The target is a DUF4142 domain-containing protein from Myxococcaceae, and the sequence used may represent only one domain of it. Its site was a largely helical surface, where nonpolar side chains lay among glutamines and charged residues.

Target sequence: MSKANWKTRAVTAAVMTGLMGFSAHANDEEKQQKHEMKQGKAVGEAAAKRVQYVGKLAVFNNRQIKLARLAEQQATDPQVKQFATRLREDHENSQSQLRTWAQAQKLQISALSDSNVTSEDQTGTGGSGVQQGYQEKMKGTGEKLGKAIDQSNEEITKLQEKEGPEFDKAFLTRIAEDQKKGKEVLKEGRKEYKNDATFLALLSDTERVVSGNETQAKELEKQMKKK

The starting design was an 83-residue minibinder: SKKDIKEVASVMQEFLDDMTSYLEKNASKKSEKELKKALDEEKKEFDKYLEDALKTGKITEGQAKFYKIPFYFNQFILFYLYT

Co-folded model of the target and the binder:
Amino acid sequence: MSKANWKTRAVTAAVMTGLMGFSAHANDEEKQQKHEMKQGKAVGEAAAKRVQYVGKLAVFNNRQIKLARLAEQQATDPQVKQFATRLREDHENSQSQLRTWAQAQKLQISALSDSNVTSEDQTGTGGSGVQQGYQEKMKGTGEKLGKAIDQSNEEITKLQEKEGPEFDKAFLTRIAEDQKKGKEVLKEGRKEYKNDATFLALLSDTERVVSGNETQAKELEKQMKKK
Amino acid sequence: SKKDIKEVASVMQEFLDDMTSYLEKNASKKSEKELKKALDEEKKEFDKYLEDALKTGKITEGQAKFYKIPFYFNQFILFYLYT
């Protein structure tokens, strides 16, 4: 927790972007400002969508890891324990890849700041189209994701209360459902981010793993029914 | 100004980088409760930075609210990426 005294220090990267030309016509300047606002809103919305998607993936992996850890401790069938270990390792690896990618992207904060100075609103509302698009798109996201996490934790607690074959079966059912839903989320992301080769490769690798996990959970579920 | 706005964004990134470094070092060694407490303390320090930026005229009140949204959400993502 000890940090350098960053209250008095700032690192400034002075990058001048935008139009340096000066139009003599007020109408032309107004039309250019409206065009930049619309383009900025699209940039802000795209940035928000990306951060929301990364958050969704991070929470998904975290949930699978927690469920897997619980089953490593509590499952009674050795094949279920072994599957739980593979599930945990798969999602820890996916989470690690996501961390590395997210760090390389710096989560796009600097892009937001670079865009917000060209048509800045002086009323204190955040002013630029990028800021408006991002803010509007992000509205309610933290609350919705927080509720999803609370629900997930409650489900994990209820699963933990089960014992023996009942636990094993409930765990496998939950994992099969989660991996199926995760596969759909990953397919959506591959479509949305098809132009980002590094992210697309990450999503494709995770989808392959998730598909395998779904299949194995369903197979073990069938075996539990024969017992 | 444009210079002030870029400075605030740079400081935000430094806070997030510091939180990332903290999590890399400590996520395997400390409980989720301890990790969350540490990140909450960083959030408080960022809030203080924004208050100072408001008082000194570097940013408007609307800009301060705007920077909180991406900062808090990135902090949230960082926590779950490491736990």

Every structure was modelled, and every statement about binding rests on a computed assessment of the interface, not a measurement. A script chose the edits, all on the binder, and each variant was built from and compared with the best design so far, the incumbent.

The first variant changed Gln13 to Val, Glu45 to Trp and Leu81 to Tyr. Its predicted hold on the target was far looser. Gln13 had met target Lys106, Glu45 had grazed target Trp6, and Leu81 had nestled among target Ala58, Gln95, Leu98 and Arg99. Tyrosine may have been too bulky there, but no reliable pose emerged to test this.

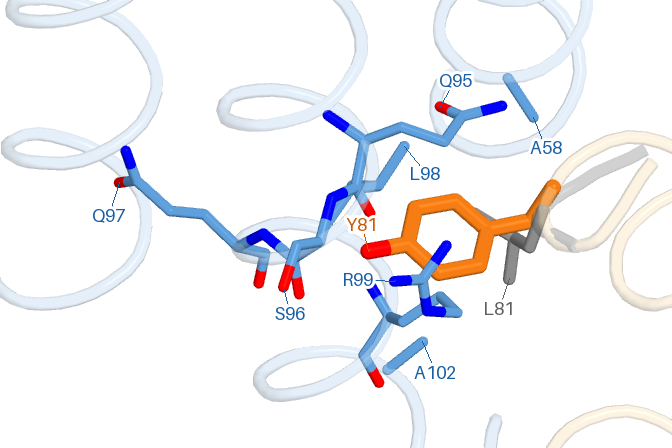
Leu81 to Tyr, laid onto the earlier pose near target Ala58, Leu98 and Arg99, with the old side chain gray, the new one orange and target residues blue. Only one of the repeated predictions is pictured each time, with dashes for its possible hydrogen bonds; a bond that most other predictions lack is treated as absent in the text.

With Phe66 to Met in place, predicted binding fell. Both side chains rested against target Gln131, and binder Gln13 gained a hydrogen bond to target Ser110. The contacts did not explain the decline, although a flat ring may cover this surface better than a flexible chain.

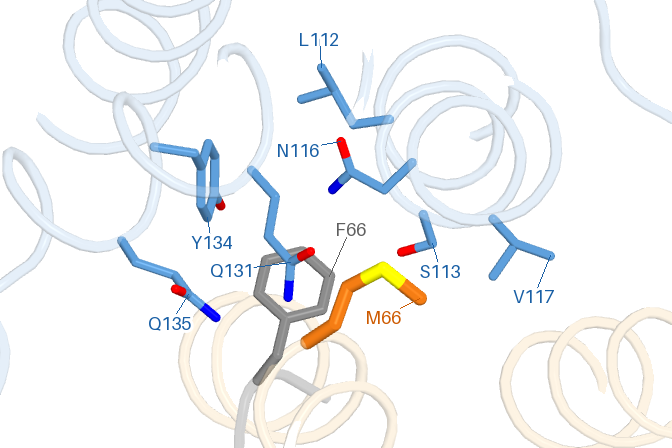
Phe66 to Met near target Val117, Gln131 and Tyr134.

Against the target, Asp52 to Thr made for a better binder in the prediction. Neither residue touched the target steadily, so any benefit was presumably indirect. This variant became the incumbent.

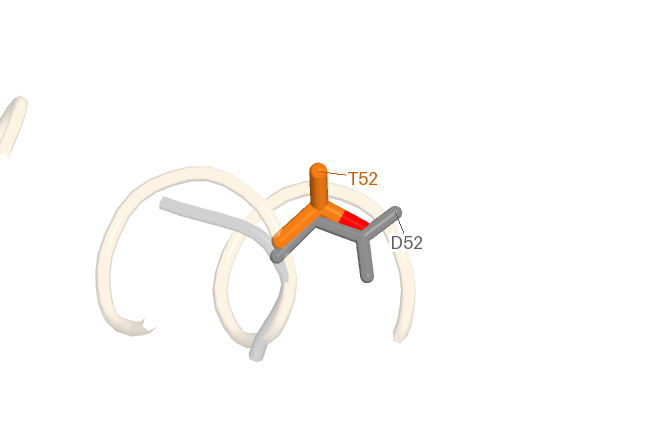
Asp52 to Thr, with no target residue close enough to draw.

When Gly62 to Leu, Tyr67 to Phe and Pro70 to Ala were applied, binding was expected to strengthen. The pose shifted, and position 62, previously out of contact, made a backbone hydrogen bond to target Gln135. Phe67 settled against target Ser113, which tyrosine had only brushed, while Ala70 kept proline's contact with target Tyr134. Replacing glycine and proline may have steadied the third helix, though no edit could be credited alone. All three were carried forward.

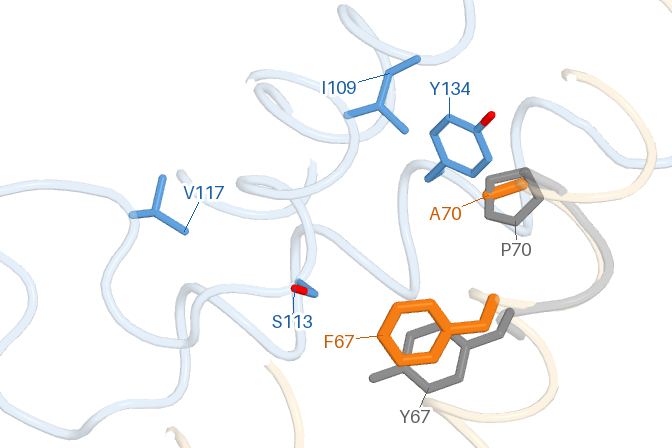
Pro70 to Ala and Tyr67 to Phe near target Ser113, Val117 and Tyr134.

The next variant changed Glu42 to Arg and Gln63 to Asn, and its computed hold was tighter. Position 42 made no steady contact before or after. The shorter amide of Asn63 hydrogen-bonded to target Gln131, which glutamine had scarcely reached. In the shifted pose, binder Ile5 and Lys6 met target Thr118, and binder Phe66 met target Val117. The new bond plausibly helped, and both edits entered the incumbent.

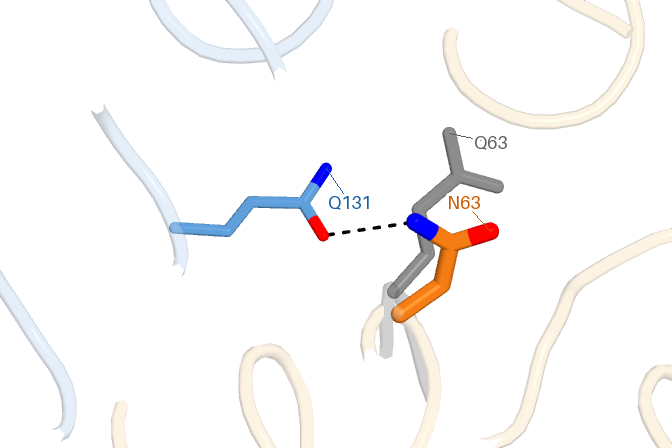
Gln63 to Asn beside target Gln131.

With Leu16 to Arg, Leu62 to Met and Phe76 to Ala in place, predicted binding fell steeply. Arg16 reached target Lys106, and Met62 kept the backbone bond but lost target Gln132. Ala76 gave up the ring's contacts with target Val59, Leu145 and Ile149. Vacating that hydrophobic patch was the likeliest cause.

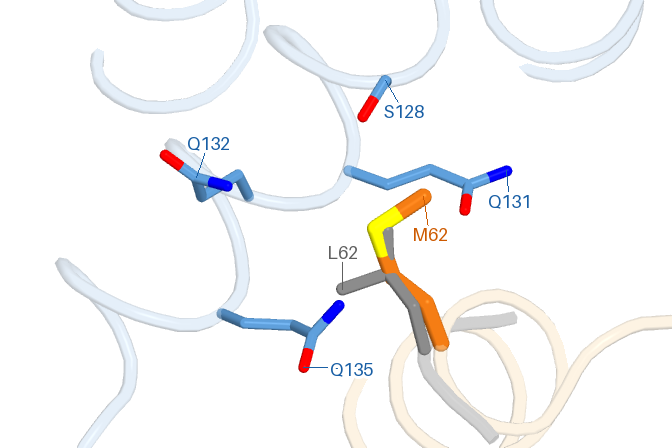
Leu62 to Met near target Ser128, Gln132 and Gln135.

Phe66 to Arg with Phe73 to Ser made for a much worse binder in the model. Phe66 had spanned target Leu112, Val117, Gln131, Tyr134 and Gln135, whereas arginine lay against target Ser113 in a shifted pose. Phe73 had sat among target Val51, Gln52, Met138, Thr141 and Leu145, whereas serine hydrogen-bonded to target Tyr134. That bond apparently could not replace the lost nonpolar burial.

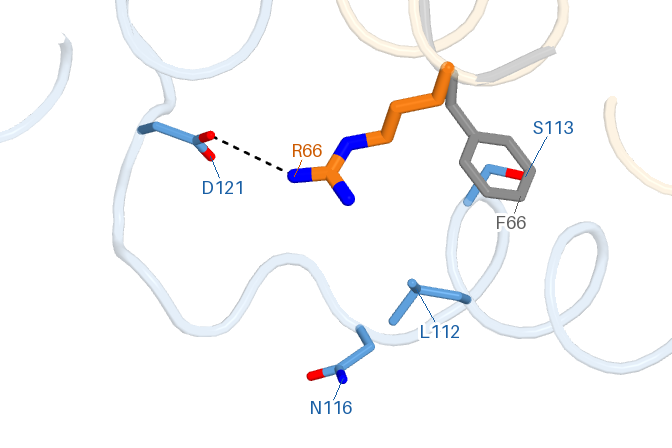
Phe66 to Arg, with the old binder laid onto the new pose, near target Leu112, Ser113 and Asn116.

When Phe73 to Thr and Phe76 to Tyr were applied, binding was expected to weaken greatly. The pose moved, leaving Thr73 with only target Met138, and Tyr76 against target Gly142 instead of the hydrophobic patch. Threonine was probably too small, and tyrosine's hydroxyl may have been poorly suited to burial.

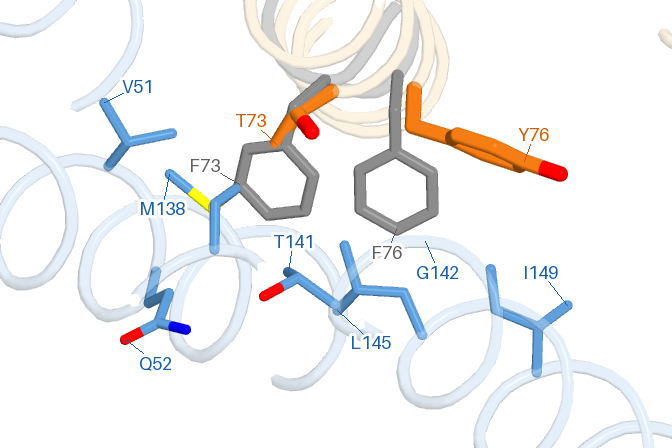
Phe73 to Thr and Phe76 to Tyr near target Val51, Met138, Gly142 and Leu145.

Changing Asn74 to Phe left the predicted hold about the same. Asparagine had skimmed target Gln108, Ile109 and Ser110, while the ring pressed against target Val51, Gln105, Lys106 and Ile109. Losses elsewhere, at target Thr118 and Leu112, may have offset the gain. The edit was not kept.

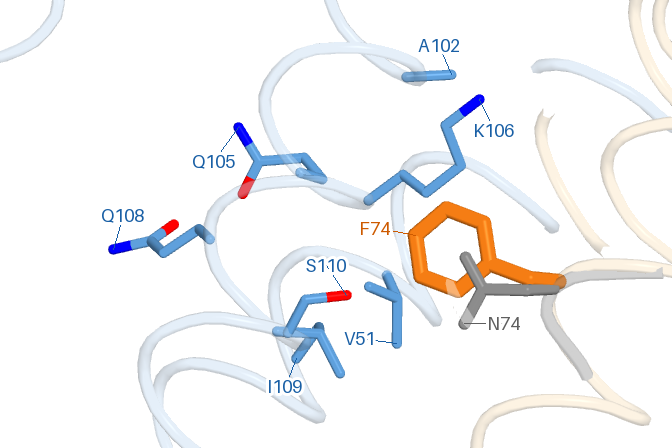
Asn74 to Phe near target Val51, Gln105, Lys106 and Ile109.

With Lys6 to Arg, Leu16 to Phe and Phe73 to Met in place, computed binding stayed roughly level. The salt bridge from position 6 moved from target Glu120 to Asp114, and Phe16 made no steady contact. Met73 retained target Val51, Met138 and Thr141, suggesting that a long nonpolar chain could stand in for the ring. The incumbent was unchanged.

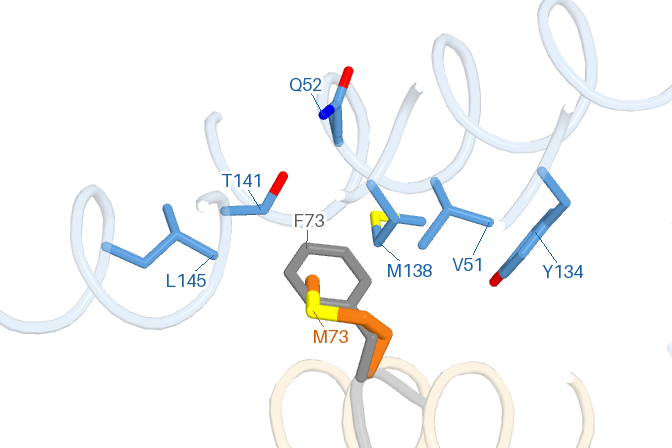
Phe73 to Met near target Val51, Met138 and Thr141.

Lys65 to Ala, Phe76 to Leu and Ile77 to Leu made for a far worse predicted binder. Ala65 nearly lost target Gln135, and Leu76 only grazed target Leu145. Leu77 kept target Val54 but lost Val51 and Gly55. Hydrophobic character alone seemed insufficient without matching size and shape.

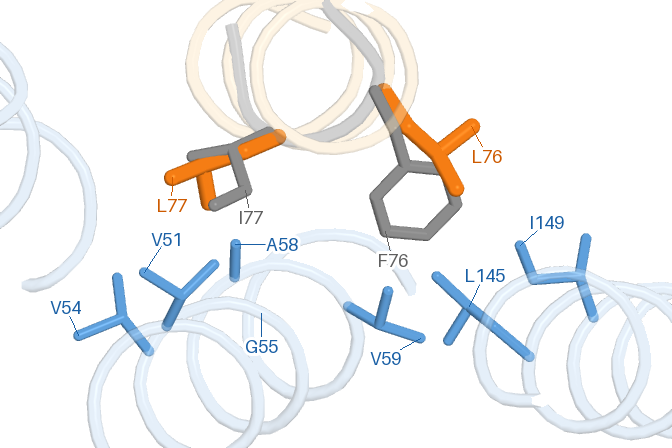
Ile77 to Leu and Phe76 to Leu near target Val54, Val59 and Leu145.

When Phe67 to Lys and Leu81 to Ile were applied, the modelled interaction weakened sharply. Lys67 formed a salt bridge with target Asp114, but the pose shifted and binder Asn63 lost its bond to target Gln131. Ile81 held target Arg99 while losing Ala58 and Leu98, perhaps because branching nearer the backbone altered its fit.

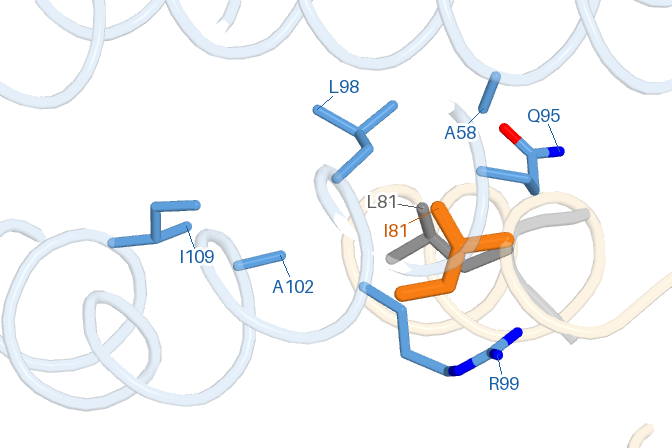
Leu81 to Ile near target Ala58, Leu98 and Arg99.

Two reversions, Asn63 to Gln and Ala70 to Pro, gave a much looser predicted hold. The hydrogen bond to target Gln131 disappeared. Pro70 still touched target Tyr134, but binder Leu62 and Lys65 lost target Gln132 and Gln135, respectively. Proline lacks a backbone hydrogen-bond donor and may have distorted the helix, though the two effects were not separated.

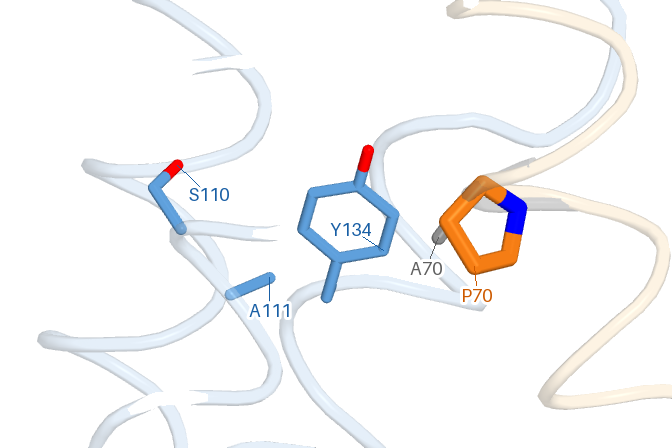
Ala70 to Pro near target Ser110, Ala111 and Tyr134.

With Asn74 to Leu, Leu78 to Thr and Tyr82 to Asp in place, predicted binding dropped a long way. Leu74 met target Ile109, Thr78 lost a faint contact with target Gln103, and Asp82 replaced tyrosine's packing against target Arg99 with a salt bridge. The pose shifted, breaking contacts at target Val117 and Thr118. The local changes offered no clear explanation.

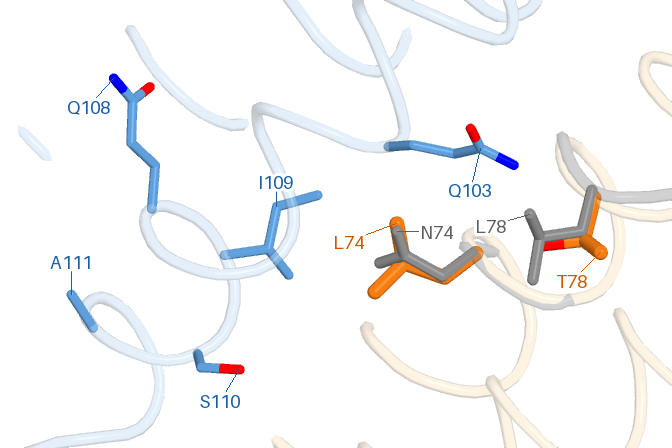
Asn74 to Leu and Leu78 to Thr near target Gln103 and Ile109.

Ala70 to Leu with Ile77 to Asn made for an essentially unchanged binder in the prediction, despite a shifted pose. Leu70 stayed against target Tyr134. Asn77 kept target Val54 and hydrogen-bonded to the backbone of target Val51, possibly compensating for lost packing. Neither edit was kept.

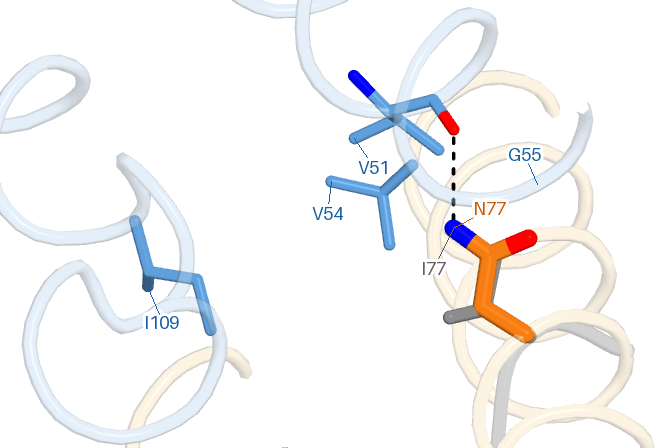
Ile77 to Asn near target Val51, Val54 and Gly55.

When Lys65 to Leu and Phe76 to Asp were applied, binding was expected to weaken severely. No dependable pose was obtained, so new contacts could not be assigned. Lys65 had lain along target Gln135, and a carboxylate would probably be costly to bury in the hydrophobic patch that Phe76 had occupied.

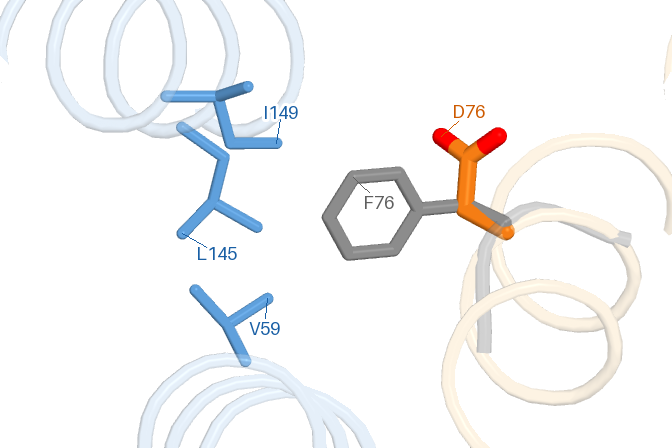
Phe76 to Asp, laid onto the earlier pose near target Val59, Leu145 and Ile149.

The best design overall was the fifth variant, carrying Glu42 to Arg, Asp52 to Thr, Gly62 to Leu, Gln63 to Asn, Tyr67 to Phe and Pro70 to Ala. Its interface was modelled with confidence, and it was predicted to bind far better than the start.

Final sequence: SKKDIKEVASVMQEFLDDMTSYLEKNASKKSEKELKKALDERKKEFDKYLETALKTGKITELNAKFFKIAFYFNQFILFYLYT

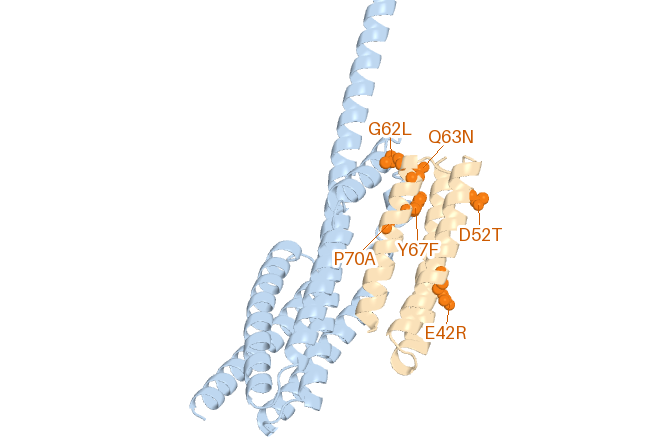
The final complex, with the target pale blue, the binder pale orange and side chains that differ from the start as orange spheres.

The predictions favored an interface carried by the binder's third helix. They favored phenylalanine at 66, against target Val117 and Tyr134; phenylalanine or possibly methionine at 73, against target Val51 and Met138; and phenylalanine at 76, against target Val59, Leu145 and Ile149. Every replacement at 76 fared far worse, though always alongside other edits. Leu81 appeared to suit target Ala58 and Leu98, with binder Tyr80 nearby against target Val59 and Asn62. The favored design also had Leu62, Asn63 and Lys65 facing the target's glutamines, and a helix-compatible residue at 70, while positions 74 and 77 allowed some variation. The predictions argued against small or polar residues at 73 and 76, probably against proline at 70, and against relying on new salt bridges to make up for lost packing.